The target was an S4 domain protein from Clostridia.

Target sequence: MEKVYIHTEYIELDSLLKWANIAMTGGQAKQMIKSGMVLVNGVVETRRKKKIYPGDRVEIAGGPVLIVEAEER

Starting minibinder sequence: QNFKRPNYQSPSWQTWRLLLMKHASKFLKQGKKDYVLLFVRAFTAFMNYPDVDEQLEITLKENPGLSPDMIEALKEIAERAKEVKKEQ

Modelled complex:
């Protein structure tokens, strides 16, 4: 389980995977999401532009569980 | 409990990711989202816990009535997970 801090209101799911170094390119992130490898709050998410907010839990198949947090300020 | 983060860019991870995507996409197209969810979580357990064979047995016991295709897919990725973990 890994915490990922964001300084914006939300981050798009494909951007999150790149930000967390799980996907190196947008194409790789897209493939992972579209194939069903990613859960958002326990639900399979196939939309690459899904908005991920602080408090959301993102699970990657075979990889980490990410907890998205707001940067405090 | 000193599980290392996978090297997502290694050749063995890339091969395993493609196998995972093949199976997950198949079940997703069939509308079997419950199978996809189980598949993702089984994968995570295989990678995060030392005894992959034990995790496979737990998964099968907790989910009786899985289709033969799903059982075979789980067995395939369990064997691959053991290979990937040896390379880390």
């Amino acid at each position: 389980m890994e915490k990922v801090y964001i300084h914006t209101e939300y981050i798009e799911l494909d951007s999150l995977l790149k930000w967390a170094n799980i996907a190196m390119t947008g194409g790789q992130a897209k493939q992972m999401i579209k194939s069903g490898m990613v859960l958002v709050n326990g639900v399979v998410e196939t939309r690459r532009k899904k908005k991920i907010y602080p408090g959301d839990r993102v699970e990657i198949a075979g990889g980490p569980v990410l907890i998205v947090e707001a940067e405090e300020r | 409990q000193n599980f290392k983060r996978p090297n997502y860019q290694s050749p063995s991870w890339q091969t395993w990711r493609l196998l995972l995507m093949k199976h997950a996409s198949k079940f997703l197209k069939q509308g079997k989202k419950d199978y996809v969810l189980l598949f993702v979580r089984a994968f995570t357990a295989f990678m995060n816990y030392p005894d992959v064979d034990e995790q496979l047995e737990i998964t099968l016991k907790e989910n009786p009535g899985l289709s033969p295709d799903m059982i075979e897919a789980l067995k395939e990725i369990a064997e691959r997970a053991k290979e990937v973990k040896k390379e880390q």

All structures and effects described here were predicted by a model, and none has been checked by experiment.

The first mutant carried N48→Q in the binder's helix 2, where N48 had no steady contact with the target. Predicted affinity was essentially unchanged, and the starting design remained the parent. Glutamine found no lasting partner either, so lengthening this amide side chain probably mattered little to the interface.

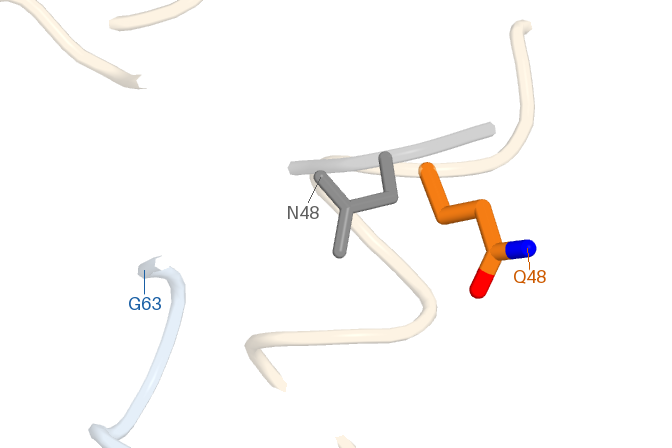
Binder N48→Q near target G63, with the old side chain in gray, the new one in orange and the target in blue. Here and below, any dashes link polar atoms that lie close in one sampled model; the text counts only contacts that most of the models share.

R41→Y, also in helix 2, replaced an arginine that lay against target L39 and formed a salt bridge with target E59. The mutation was predicted to weaken binding and was dropped. The model could no longer place the binder with confidence. Tyrosine offers a nonpolar surface but no positive charge, so losing the pairing with E59 was a likely cause.

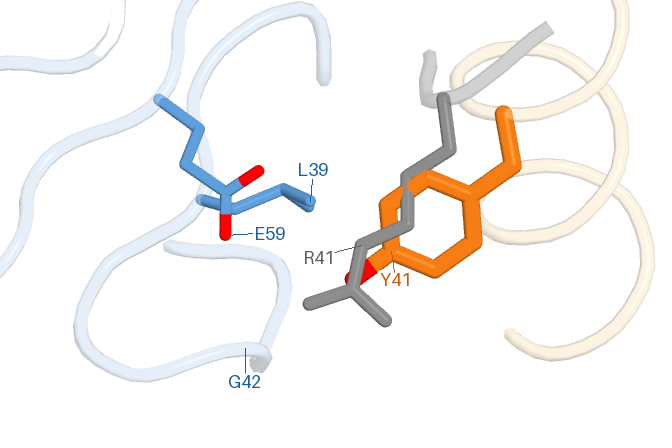
Binder R41→Y with target L39, G42 and E59.

The next mutant combined Y8→W and L37→N. Binder Y8, in the loop before helix 1, rested on target I22, while binder L37, in helix 2, touched target L39. The calculation disfavored the pair, and no reliable bound arrangement emerged. Either a bulkier ring in the loop or a polar amide facing a leucine could have been responsible.

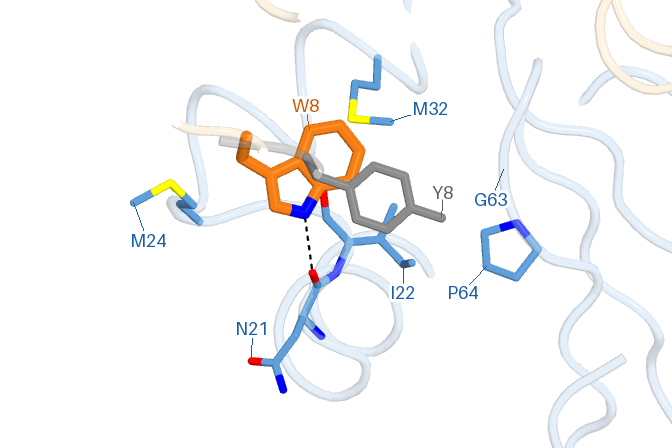
Binder Y8→W among target residues including I22, M24, G63 and P64.

R17→M was paired with V52→P. In helix 1, R17 lay across target Q28, M32 and M37, whereas V52, in helix 3, had no stable target contact. Together they were predicted to be harmless, but the parent was retained. M17 kept only the M37 contact, binder M21 picked up target M32, and P52 stayed off the interface. The neighboring methionine may have made up for some of the lost packing.

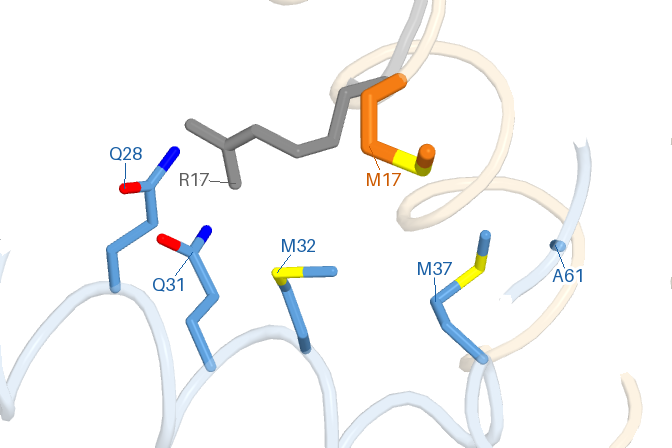
Binder R17→M with target Q28, Q31, M32, M37 and A61.

L20→T put a smaller, more polar residue in place of a helix 1 leucine that pressed on target M37. Predicted affinity stayed about the same, and the leucine was kept. Threonine only grazed M37, which suggested that full contact from this position was dispensable, perhaps because binder R17, M21 and V40 also covered that methionine.

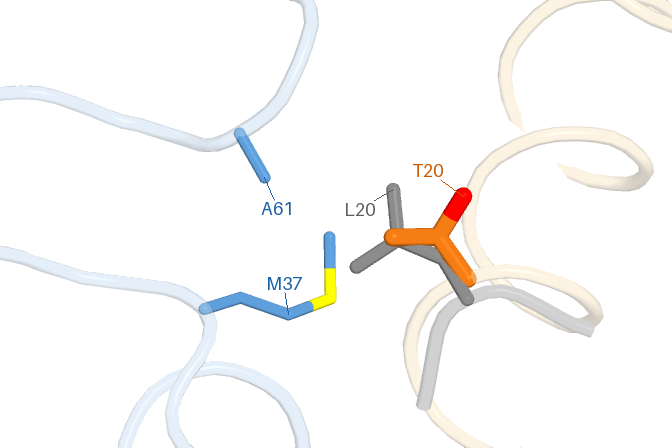
Binder L20→T beside target M37 and A61.

L37→V shortened the helix 2 side chain that leaned on target L39. This mutation was expected to enhance affinity, and the mutant became the parent. Valine touched the same target leucine, so the contacts alone did not explain the gain. A compact hydrophobic group may simply have fitted the available space more comfortably.

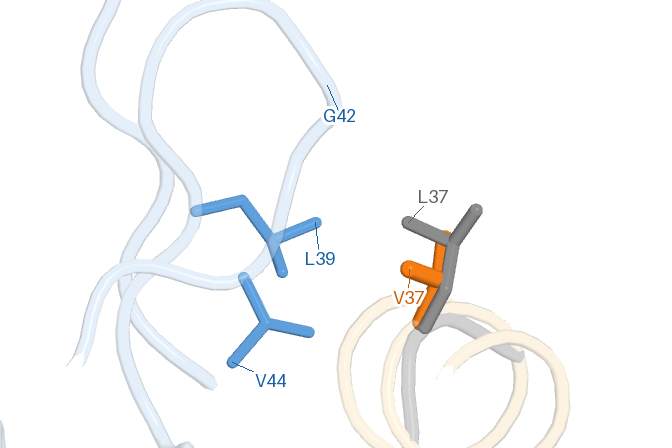
Binder L37→V with target L39, G42 and V44.

Next door, V36→L enlarged a residue that sat against target G36 and V44. Predicted affinity decreased, so the valine stayed. Leucine held on to V44 but lost G36; elsewhere, binder W16 gained contact with target G62 and binder R17 lost target M37. Glycine has no side chain and allows a close approach, which the longer leucine may have hindered.

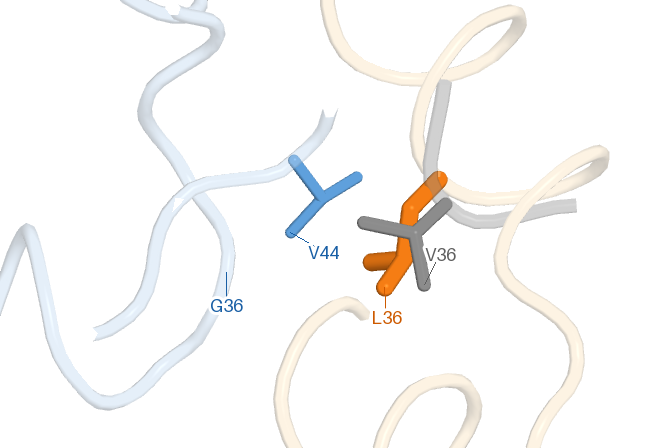
Binder V36→L facing target G36 and V44.

L28→F and R41→L were then made together. In this parent, helix 1 residue L28 only skimmed target K34, S35, G36, V44 and T46, while R41 still engaged target L39 and E59. The pair was predicted to weaken binding severely, and the binder had no dependable placement. Leucine, like tyrosine before it, could not form the salt bridge, although the larger side chain at position 28 might also have contributed.

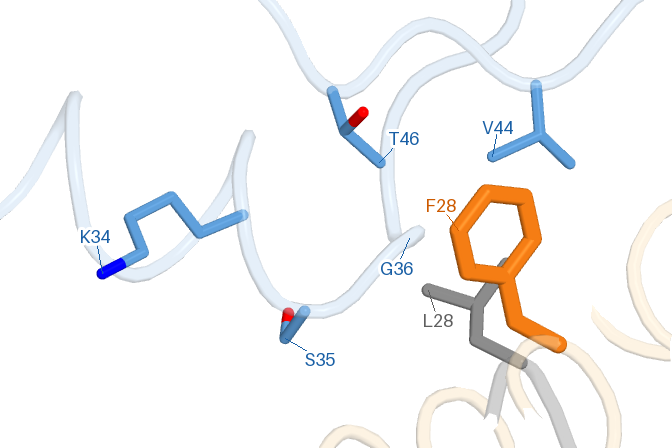
Binder L28→F near target K34, S35, G36, V44 and T46.

V37→Y placed a large aromatic ring where the binder's valine met target L39. It was strongly disfavored by the calculation. Tyrosine still reached L39, but binder R41 no longer did, and binder Y8 gained a contact with target P64. The ring probably crowded the arginine one helical turn away, in keeping with the earlier preference for valine over leucine.

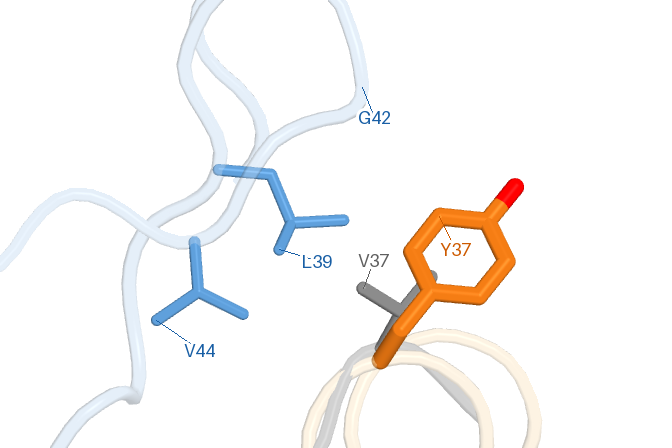
Binder V37→Y with target L39, G42 and V44.

T44→N changed a helix 2 threonine that was hydrogen-bonded to the backbone of target G62. The mutation was predicted to strengthen binding and was carried forward. Asparagine bonded to the backbone of target I60 as well as G62. Binder W13 also gained target G62 and binder L20 gained target A61, while binder R17 lost target M37. Exposed backbone offers polar partners even at nonpolar residues, and fuller use of them may explain the gain in this parent.

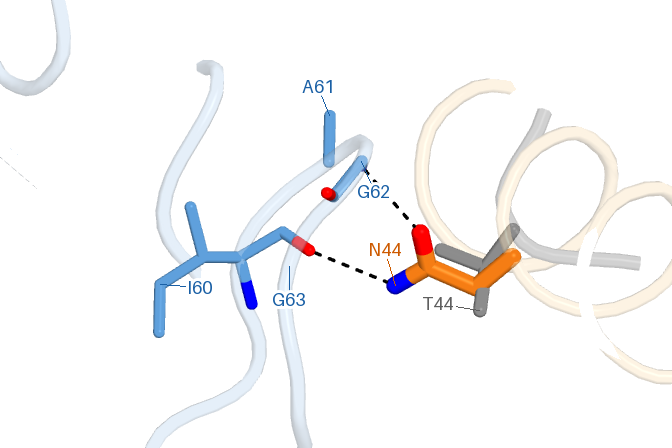
Binder T44→N alongside target I60, A61, G62 and G63.

F43→A removed a helix 2 ring that lay over target A61 and G62. Predicted affinity increased, and this mutant took over as the parent. Alanine kept the A61 contact, and binder N44 now bonded to the backbone of target G63. Binder W16 replaced W13 against target G62, binder R17 regained target M37, and binder L28 lost target T46. An alanine and glycine stretch offers little to enclose a phenyl ring, so removing it may have let the helix settle better.

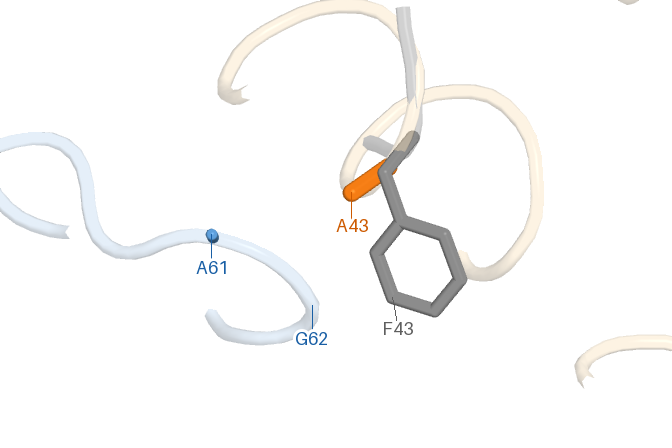
Binder F43→A beside target A61 and G62.

K33→M and V40→Y both fell in helix 2. K33 merely brushed target V44, whereas V40 was nestled among target M37, L39 and A61. The combination was expected to reduce affinity sharply, and the model found no convincing way to dock it. Overfilling the space around position 40 seemed the likelier cause, though this mutant did not separate the two mutations.

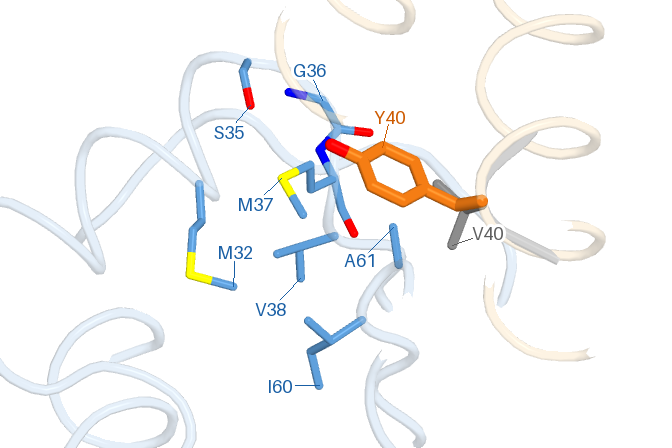
Binder V40→Y, overlaid on the parent's pose, with target residues including M32, M37, I60 and A61.

Another mutant joined L20→T with the reversion N44→T. L20 now touched target M37 and A61, and N44 bonded to the backbone of target I60 and G63. The calculation was largely indifferent to the pair, so the parent stood. T20 touched only M37, while T44 bonded to I60 and G62. Binder W16 and L28 gained target A61 and T46, respectively, as binder R17 and A43 lost target M37 and A61. In this setting threonine too could reach I60, which may have helped it stand in for asparagine.

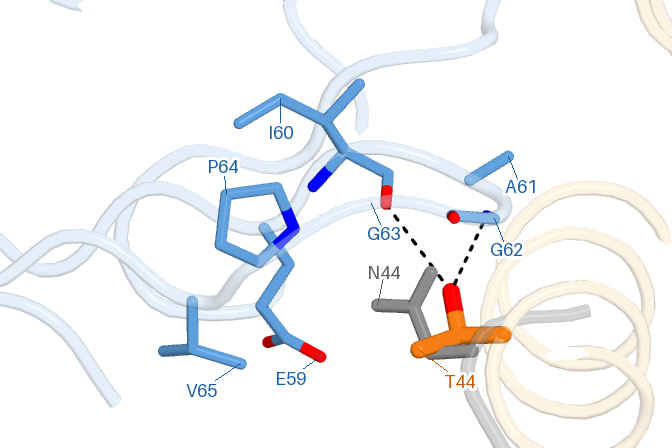
Binder N44→T along the target stretch from E59 to V65.

V37→D introduced a negative charge where the binder's valine rested on target L39. It was predicted to be harmful and was set aside. Aspartate left L39 and hydrogen-bonded to the backbone of target V44, while binder L28 gained target T46. The new bond apparently did not repay the lost hydrophobic contact and the cost of drawing a carboxylate away from water.

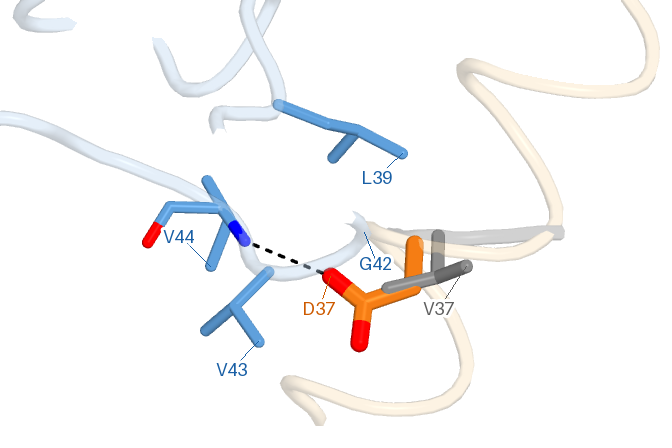
Binder V37→D with target L39, G42, V43 and V44.

Y8→E replaced the loop tyrosine, which in this parent contacted target I22 and G63. Predicted affinity decreased, and the tyrosine was retained. Glutamate made only glancing contact with target M24; binder M21 gained target M32, and binder R17 lost target M37. A flexible, charged side chain was probably a poor substitute for a flat ring against isoleucine.

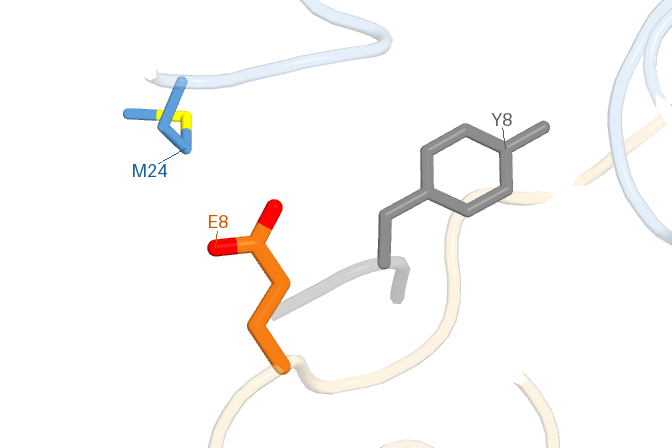
Binder Y8→E near target M24, with the parent overlaid on the mutant's pose.

L20→D put an acid at the helix 1 position that touched target M37 and A61. The mutation was expected to reduce affinity greatly, and it left the binder's position on the target uncertain. Since threonine had been tolerated here, smaller size alone was an unlikely explanation. Burying a charge against nonpolar residues was the more plausible problem.

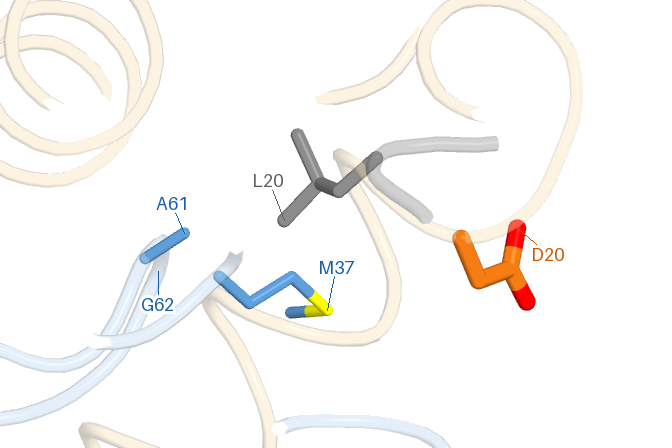
Binder L20→D, overlaid on the parent's pose, with target M37, A61 and G62.

R5→Y came with M47→R. Loop residue R5 formed a salt bridge with target E2 and a hydrogen bond to the backbone of target A20, while M47, in helix 2, lay on target G62. Predicted affinity hardly moved, and neither mutation was kept. Y5 settled against target I22 and P64, R47 maintained the G62 contact, and binder Q9 gained a hydrogen bond to the I22 backbone. These new loop contacts may have offset the ones that were lost.

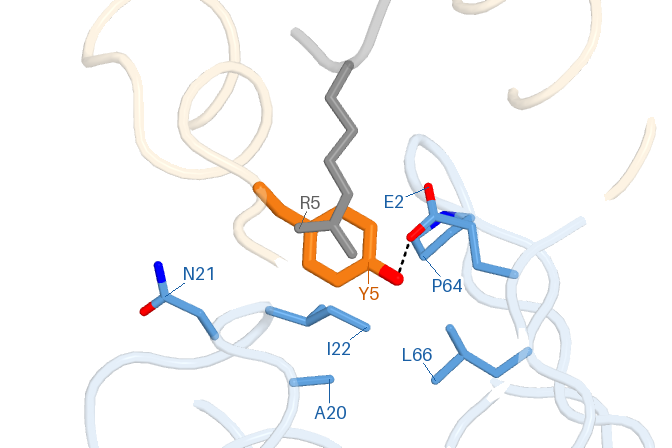
Binder R5→Y near target E2, A20, I22 and P64, with the parent overlaid on the mutant's pose.

V40→W put the largest side chain at the helix 2 position surrounded by target M37, L39 and A61. It was predicted to be very harmful, and no trustworthy complex resulted. Here the mutation stood alone, which supported the idea that this site had room for valine but not for an aromatic ring, whether tryptophan or tyrosine.

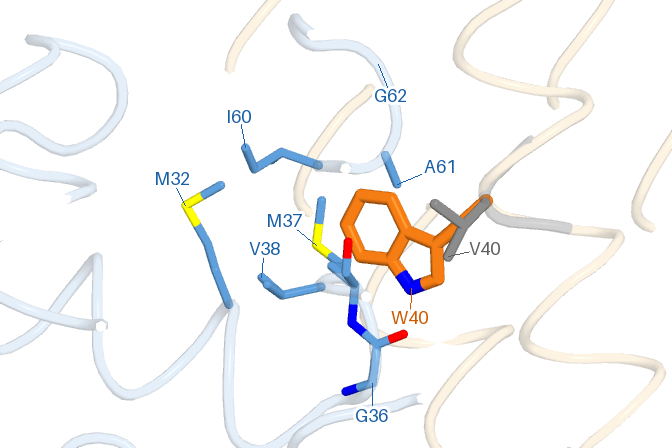
Binder V40→W, overlaid on the parent's pose, with target residues including M32, M37, I60 and A61.

N44→T was then combined with N48→Q in helix 2. N44 was bonded to the backbone of target I60 and G63, and N48 lightly touched G63. The calculation favored the pair, and both mutations were adopted. T44 bonded to the backbone of I60 and G62, while Q48 had no persistent target contact. These contacts did not readily explain the gain, and neither mutation could take the credit alone. Because asparagine had been preferred at position 44 while binder F43 was present, the choice there probably depended on its neighbors.

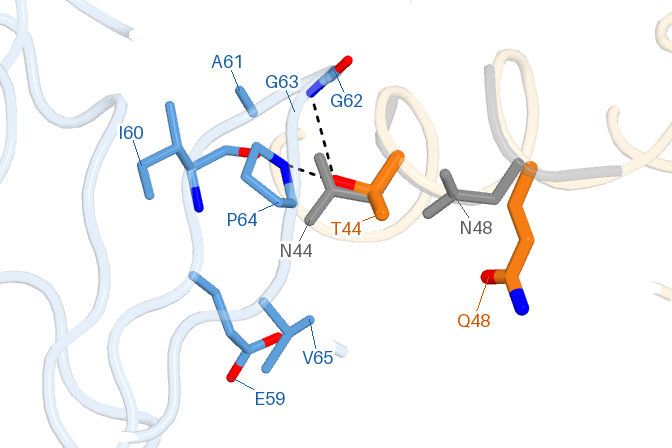
Binder N44→T and N48→Q along the target stretch from E59 to V65.

That mutant was the best design overall. It differed from the start by L37→V, F43→A and N48→Q, and was predicted to bind far more strongly, with a confidently modelled interface.

Final sequence: QNFKRPNYQSPSWQTWRLLLMKHASKFLKQGKKDYVVLFVRAATAFMQYPDVDEQLEITLKENPGLSPDMIEALKEIAERAKEVKKEQ

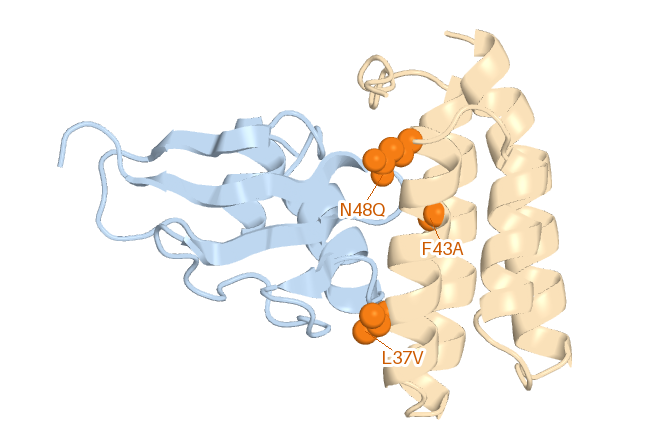
The whole final complex, with the target in pale blue, the binder in pale orange and the side chains that differ from the start as orange spheres.

Taken together, the predictions favored a binder that covered target M37, L39 and A61 with modestly sized nonpolar side chains. On helix 2, this meant valine at positions 36, 37 and 40 and alanine at 43. On helix 1, binder R17, L20 and M21 shared target M37, and S25 made a backbone hydrogen bond with target S35. This helix tolerated threonine at position 20 and, in a double mutant, methionine at 17.

Around that core, the predictions favored arginine at binder position 41 to pair with target E59, and tyrosine at position 8 to cover target I22. Position 44 suited a small hydrogen-bonding residue, threonine or asparagine depending on context, that could reach the target backbone from I60 to G63. Binder positions 5 and 47 appeared more adaptable, at least when changed together. The changes to avoid, by these predictions, were extra bulk at binder positions 36, 37, 40 and 43, a negative charge at 8, 20 or 37, and loss of the arginine at 41.